User: A histidine sits among valines and other greasy side chains on a stretch of strands in my target, a PqqD family protein of the HPr-rel-A system from Neptunomonas qingdaonensis.

The target sequence, possibly a single domain, is: MCLINMVDDSSSVFYSSVINMSTALVSIFDDMAVVHEPECDKVRVLSKSVVTVLDYLNRGNKAEDQMLELIGKYCLSLSVHEKNQDESKAYLQHLIEQGIIKKLHDSL

The starting design, a helical minibinder of 89 residues, is: MEEEEEELIEEFEKLNPGFLQALKNIYEQLAKKGDYEKAKNFLRQVLREYIKQKGLDEGREELKKEGLEILIEKLFEYLLEKFEKEEKQ

Structure prediction before any mutation:
Amino acid sequence: MCLINMVDDSSSVFYSSVINMSTALVSIFDDMAVVHEPECDKVRVLSKSVVTVLDYLNRGNKAEDQMLELIGKYCLSLSVHEKNQDESKAYLQHLIEQGIIKKLHDSL
Amino acid sequence: MEEEEEELIEEFEKLNPGFLQALKNIYEQLAKKGDYEKAKNFLRQVLREYIKQKGLDEGREELKKEGLEILIEKLFEYLLEKFEKEEKQ
């Protein structure tokens, strides 16, 4: 069951995980993780920080300000996330380009 | 090319014992289910992604596409031999 918060009438941009973390096989080593998606037989090597963000996305889609907060907290240093939203935006775009997070505009 | 391959293999073995264990854990789960081809494919894909992450800067000219595939194949054979030795205990 997927919760969608599309009834808010401001900008309807949300983000979701491409990886179904509920079914993925995850094995941790140091600060990294090997993630295997059994249904599509796809493997990725991600940081534990990114896996943490994906776990949050697995529980519900996030708006951009929520995404930037998560990325700043878990993927960047605390001192950086308070001072520079541009770095969090660049990181988010990087994850989208890697095909790990997808941007939802107006899905049917 | 051979010097780069030997350097990467040695660094790979020395720096990531936890990574090898993580790969072995997933490999064994797939192999135990009888999905041997999936287990091999898993290792090959992981090695490709790992090498890409270590050399994500496009400034590594010594790793051409053909050289990368050769390196993946050598690392794959190394891992399979290592896993088989550990399994015989």
């Amino acid at each position: 069951m997927c919760l969608i918060n599309m009834v808010d009438d401001s900008s309807s941009v949300f983000y979701s995980s491409v990886i179904n973390m509920s079914t993925a096989l995850v094995s941790i080593f140091d600060d990294m993780a090997v993630v295997h998606e059994p249904e599509c037989d796809k493997v990725r090597v991600l940081s534990k920080s990114v896996v943490t963000v994906l776990d949050y996305l697995n529980r519900g889609n996030k708006a951009e300000d929520q995404m930037l907060e998560l990325i700043g907290k878990y993927c960047l240093s605390l001192s950086v996330h308070e001072k520079n939203q541009d770095e969090s935006k660049a990181y988010l775009q990087h994850l989208i380009e890697q095909g790990i997070i997808k941007k939802l505009h107006d899905s049917l | 090319m051979e010097e780069e391959e030997e350097e990467l293999i040695e660094e790979f073995e020395k720096l990531n014992p936890g990574f090898l264990q993580a790969l072995k854990n997933i490999y064994e789960q797939l192999a135990k289910k009888g999905d041997y081809e999936k287990a091999k494919n898993f290792l090959r894909q992981v090695l490709r992604e790992y090498i890409k992450q270590k050399g994500l800067d496009e400034g590594r000219e010594e790793l051409k596409k053909e050289g990368l595939e050769i390196l993946i194949e050598k690392l794959f054979e190394y891992l399979l031999e290592k896993f088989e030795k550990e399994e015989k205990q």

How are swaps in this binder judged?

Model: Each design is compared with the template, meaning the best one so far. All structures and outcomes here are computed, and none comes from a laboratory measurement. The starting binder has no reliable placement on the target, so its residues have no known partners.

User: Take binder swaps F19V in helix 2 and K38E in helix 3. Is predicted binding better after these, or not?

Model: Not. It's worse. A smaller greasy side chain and a reversed charge leave the binder without a settled position, and their effects can't be separated.

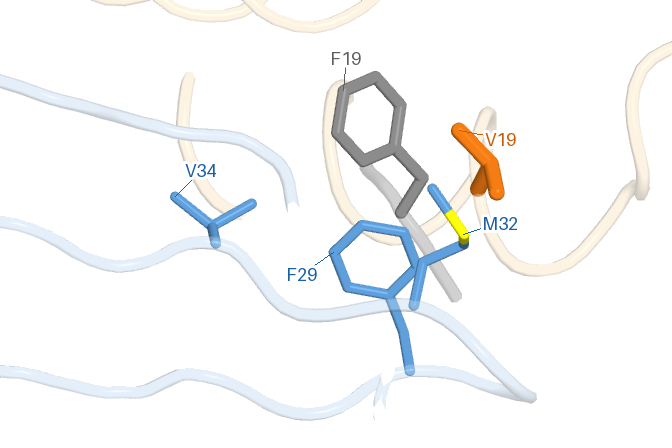
F19V near target F29, M32 and V34, with the old side chain gray, the new one orange and target residues blue. Here and below, any dashes link polar atoms that lie close in one sampled model; the text goes by what most predictions agree on, which may be fewer bonds.

User: Is the F19M variant, again from the starting binder, a weaker or stronger partner for the target?

Model: Weaker, the prediction says. Methionine keeps the position hydrophobic while trading a flat ring for a flexible chain. The placement stays uncertain, so contacts offer no explanation.

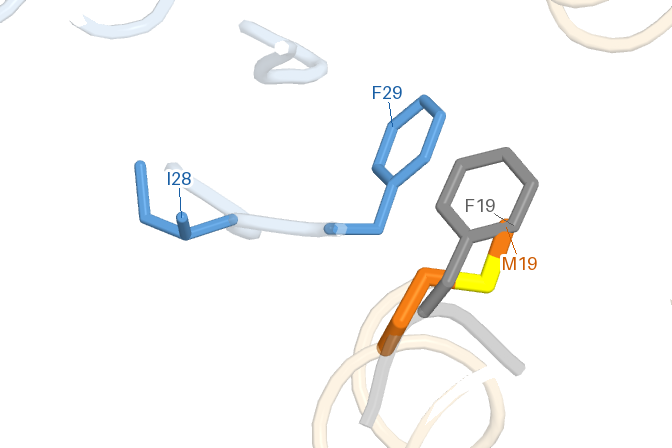
F19M near target I28 and F29, with the old binder laid onto the new pose.

User: Is this binder improved by F42S with Q53M, both in helix 3?

Model: It appears not; predicted binding worsens. One swap removes an aromatic ring and the other makes a polar position greasy. No dependable interface emerges to show which matters.

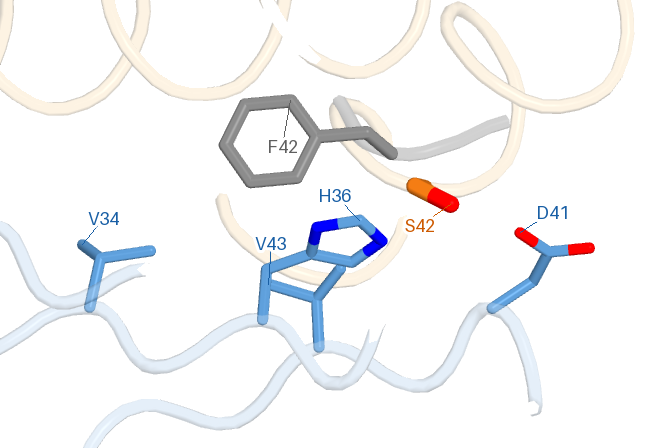
F42S near target V34, H36, D41 and V43.

User: If the N41F variant were made, changing an asparagine in binder helix 3, would it lose grip on the target?

Model: Yes, its grip is expected to loosen. The ring adds hydrophobic surface, but the binder still finds no definite place to sit.

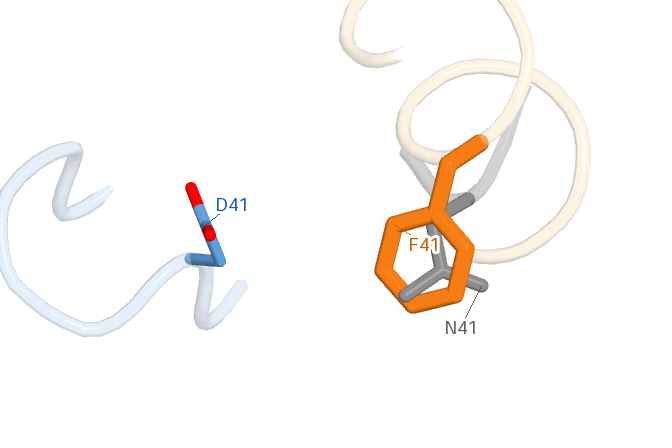
N41F near target D41.

User: Is binding better after F19R, which puts a charge in place of that helix 2 ring?

Model: No, it's predicted to be worse, and the binding arrangement remains unresolved. Arginine, like methionine, fares worse than phenylalanine, perhaps because the ring is useful to the fold or to a contact.

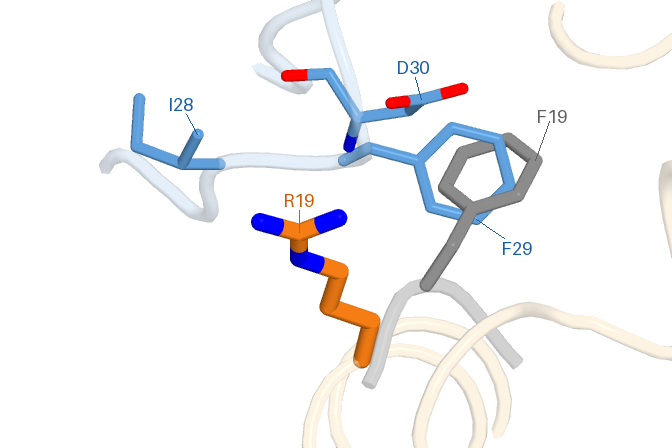
F19R near target I28, F29 and D30, with the old binder laid onto the new pose.

User: What about N41H and F42Y, neighbors in binder helix 3? Is that design a weaker or stronger partner?

Model: Weaker, it appears from the modelling. Both new side chains are rings that can hydrogen bond, but with the docking still in doubt, neither can be assigned a partner or the blame.

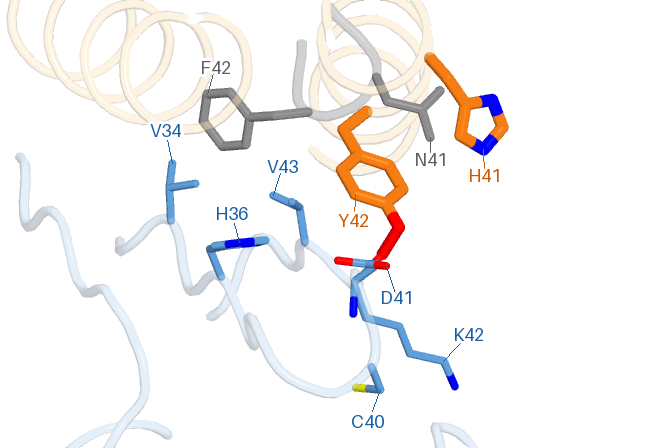
F42Y and N41H near target V34, H36, C40, D41, K42 and V43.

User: Is the binder improved by F19M together with Q45D, which replaces a neutral amide in helix 3?

Model: It appears not; computed binding worsens, again with no trustworthy placement. F19M is already unfavorable alone, so this says little about the aspartate. The starting binder remains the template.

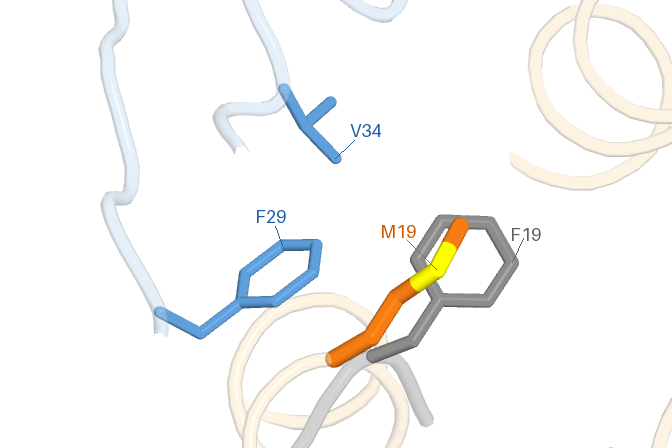
F19M near target F29 and V34.

User: If a variant with K38M and Q45K were made, both in binder helix 3, would it lose grip?

Model: No, its predicted grip would tighten greatly, and this design becomes the template. The binder now takes a definite position, with helices 2 and 3 against the target's strands. Binder M38 rests on target H36 and P38. Binder K45 forms a salt bridge with target D41, hydrogen bonds to that residue's backbone and lies along target V43.

The chemistry suggests why: methionine can mold itself against histidine and proline rings, while lysine offers a hydrocarbon stem to the valine and a positive tip to the aspartate. The swaps arrive together, so they share the credit.

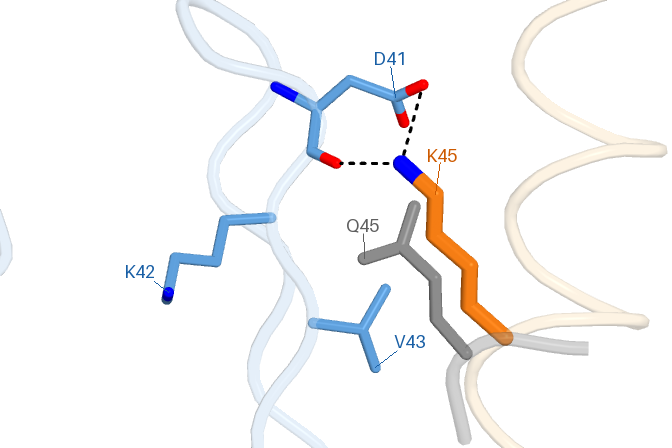
Q45K near target D41, K42 and V43.

User: In this template, binder V46 in helix 3 sits against target V34 and V43. Is predicted binding better after V46W, or not?

Model: Not. It's much worse. The tryptophan keeps target V43 but loses V34, and binder Y50 comes away from target V45. The bulky ring probably props the helix off the strands.

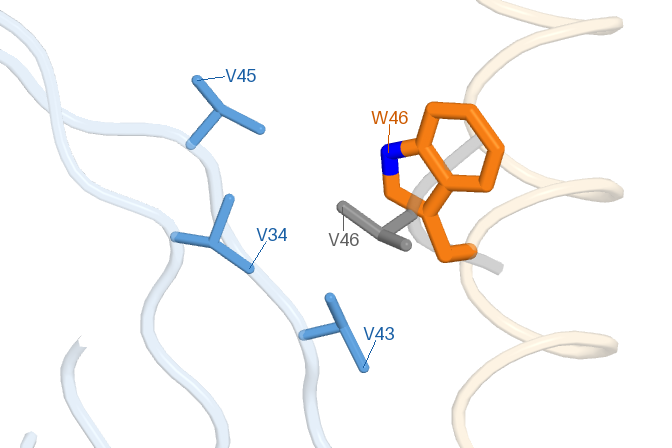
V46W near target V34, V43 and V45.

User: In helix 2, binder I26 touches target L25, S27 and V34, while binder L30 touches target L25 and H36. Does I26T with L30F make a weaker or stronger partner?

Model: Far weaker, by the prediction, and the binder's position becomes uncertain again. Threonine brings a hydroxyl into a mostly greasy contact, and phenylalanine may be too broad for the leucine's space. Either could be responsible.

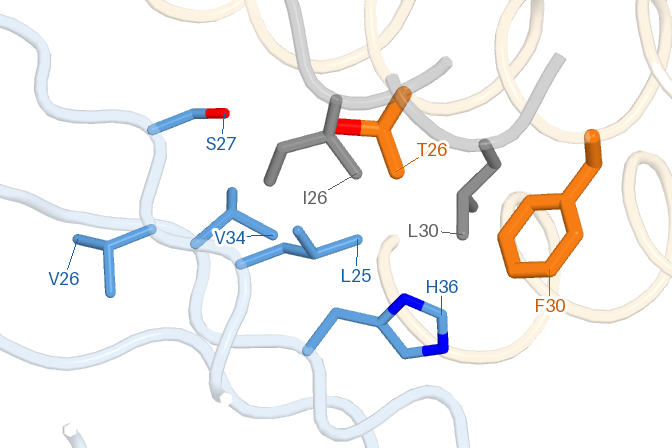
I26T and L30F near target L25, V26, S27, V34 and H36.

User: Binder K45 pairs with target D41 and leans on target V43. Is the binder improved by K45E?

Model: It appears not; modelled binding worsens sharply and the defined interface disappears. Glutamate can't supply the salt bridge or donate the hydrogen bond, and it likely repels target D41. This single swap supports a real role for the lysine in the predicted complex.

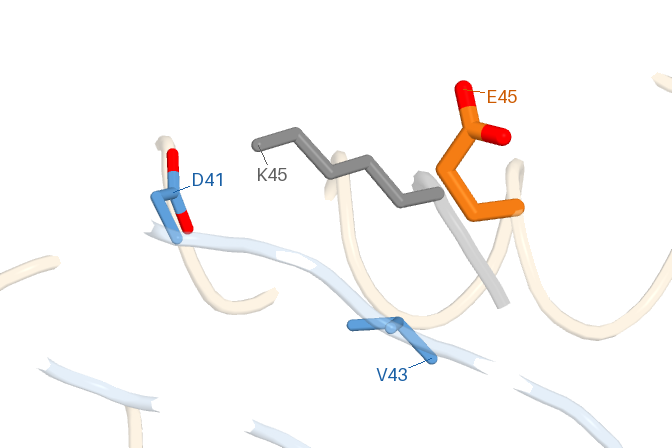
K45E near target D41 and V43.

User: Binder F19 contacts target F29 and V34, and binder F42 contacts target V34, H36 and V43. If both became tyrosine, F19Y and F42Y, would the binder lose grip?

Model: Yes, its grip is predicted to loosen a great deal, with no reliable docking left. Each swap adds only a hydroxyl, but burying one without a hydrogen bond partner is costly. That may be happening at either position or both.

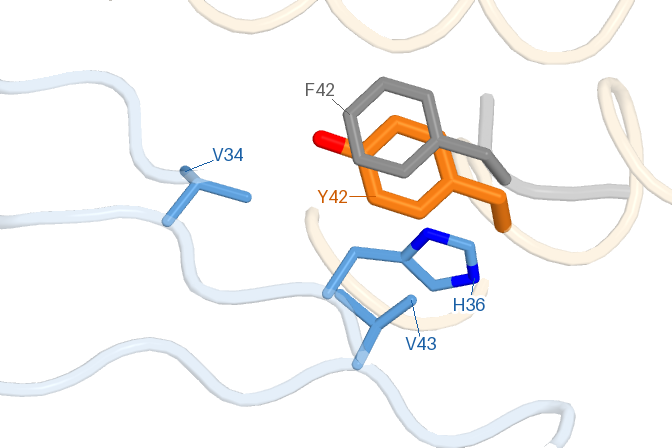
F42Y near target V34, H36 and V43.

User: Binder N25 hydrogen bonds to target S27, beside binder I26 on target L25, S27 and V34. Is binding better after N25A with I26L, or not?

Model: Not. It's computed to be far worse, and the binder no longer settles in one place. Alanine can't make that side-chain hydrogen bond, and leucine branches differently from isoleucine despite being the same size. The lost bond or the altered shape could each account for it.

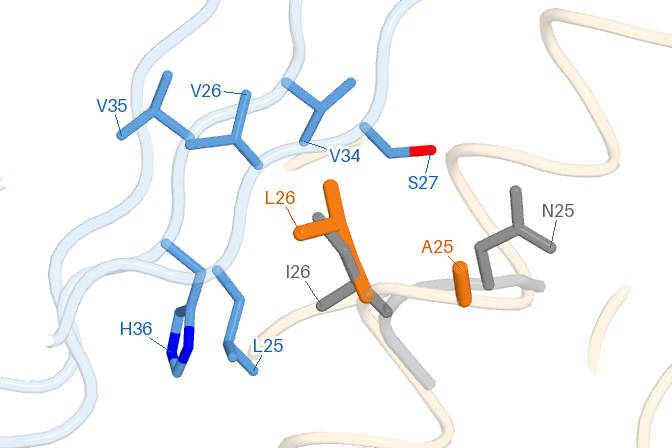
I26L and N25A near target L25, V26, S27, V34, V35 and H36, with the variant laid onto the earlier design's pose.

User: Binder M38 lies against target H36 and P38. Is the M38V variant a weaker or stronger partner?

Model: Much weaker, it appears, and the predicted placement loses its certainty. Being hydrophobic seems not to be enough here. Valine is probably too short to reach those rings, and its branching close to the backbone suits a helix less well.

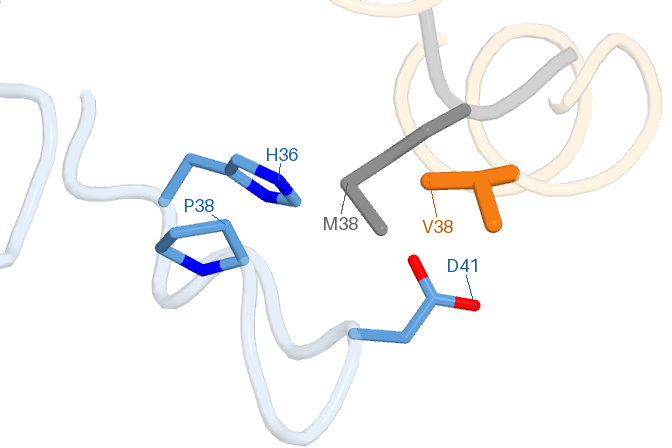
M38V near target H36, P38 and D41.

User: Binder G18 in helix 2 just grazes target F29, and its neighbor F19 meets target F29 and V34. Is the binder improved by G18Y with F19M?

Model: It appears not; predicted binding worsens greatly and no clear arrangement survives. Tyrosine may crowd a spot where glycine takes almost no room. Methionine also gives up the ring contact with target F29, and since that swap fares poorly in the starting binder too, tyrosine can't be singled out.

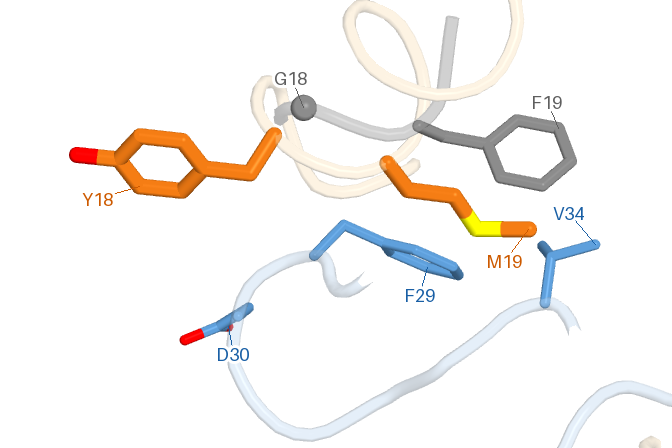
F19M and G18Y near target F29, D30 and V34.

User: Back to binder V46, which rests on target V34 and V43. If the V46A variant were made, would it lose grip?

Model: No, its grip is expected to tighten considerably, and this design becomes the template. Alanine only brushes target V34, V43 and V45, and a backbone hydrogen bond from binder A22 to target S27 is lost, so the contacts alone don't explain the gain.

Taken with the tryptophan result, it suggests that space is tight here. A small side chain may let the helix seat more comfortably, and alanine also favors helices more than valine does.

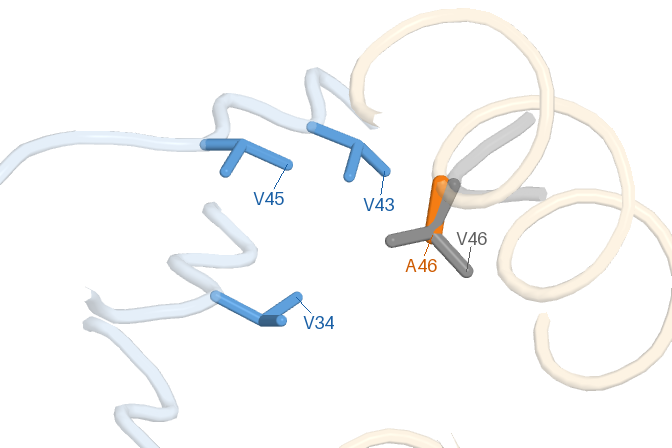
V46A near target V34, V43 and V45.

User: Binder L56 is in a loop and has no lasting contact with the target. Is binding better after L56A, or not?

Model: Not better; it's predicted to be about the same, so the template stays. The alanine is also clear of the target, which probably explains the indifference. Binder Q53 gains a hydrogen bond to the backbone of target V45, without evident benefit.

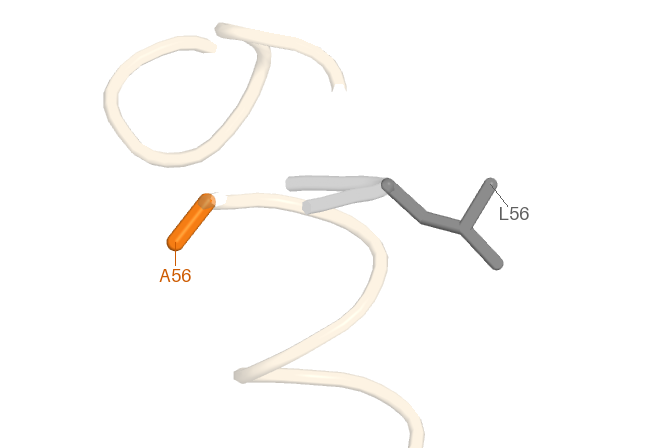
L56A, with the old binder laid onto the new pose and no target residue close enough to draw.

User: Binder E6 in helix 1 and E28 in helix 2 also lack persistent target contacts. Does E6G with E28V give a weaker or stronger partner?

Model: Weaker, the prediction indicates. Neither new residue engages the target, so contacts don't account for it. Glycine and valine both suit helices less well than glutamate, and the cost may lie in the binder's own fold.

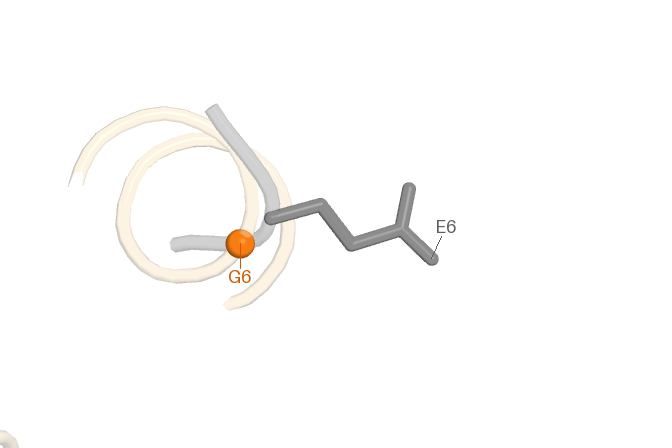
E6G, with no target residue close enough to draw.

User: Which design is best overall?

Model: The one carrying K38M, Q45K and V46A. It is predicted to bind far better than the start, with a confidently modelled interface.

Its sequence is: MEEEEEELIEEFEKLNPGFLQALKNIYEQLAKKGDYEMAKNFLRKALREYIKQKGLDEGREELKKEGLEILIEKLFEYLLEKFEKEEKQ

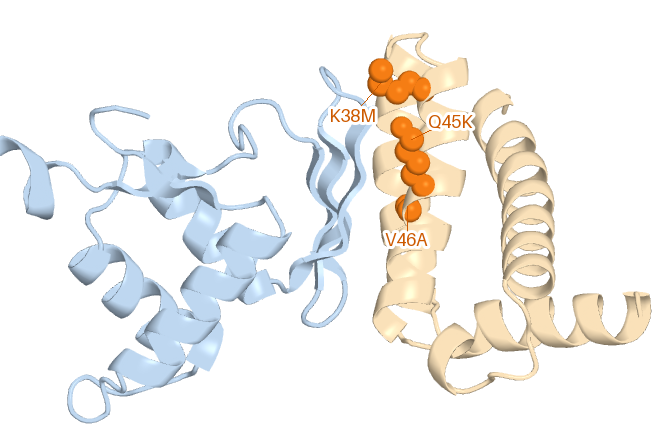
The whole final complex, with the target pale blue, the binder pale orange and side chains that differ from the start as orange spheres.

User: So what does this target want from a binder?

Model: The predictions favor two helices laying a closely fitted, mostly hydrophobic face across the strands. On helix 2, binder F19 covers target F29 and V34, while I26 and L30 span target L25, V34 and H36 between them. Binder A22, L23 and Q29 fill in around them, and N25 hydrogen bonds to target S27. On helix 3, binder F42 covers target V34, H36 and V43, with Y50 and Q53 reaching target V45. Support for these residues comes largely from contacts and paired swaps, so their individual worth is less certain.

Single swaps speak more clearly. The predictions favor a long, flexible hydrophobic side chain at binder position 38 against target H36 and P38, a lysine at 45 for target D41, and a small residue at 46 facing the target's valines. They disfavor a short branched residue at 38, an acid at 45 and bulk at 46. More tentatively, they argue against hydroxyls in the greasy contacts, replacing the ring at 19, and helix-weakening swaps even away from the interface.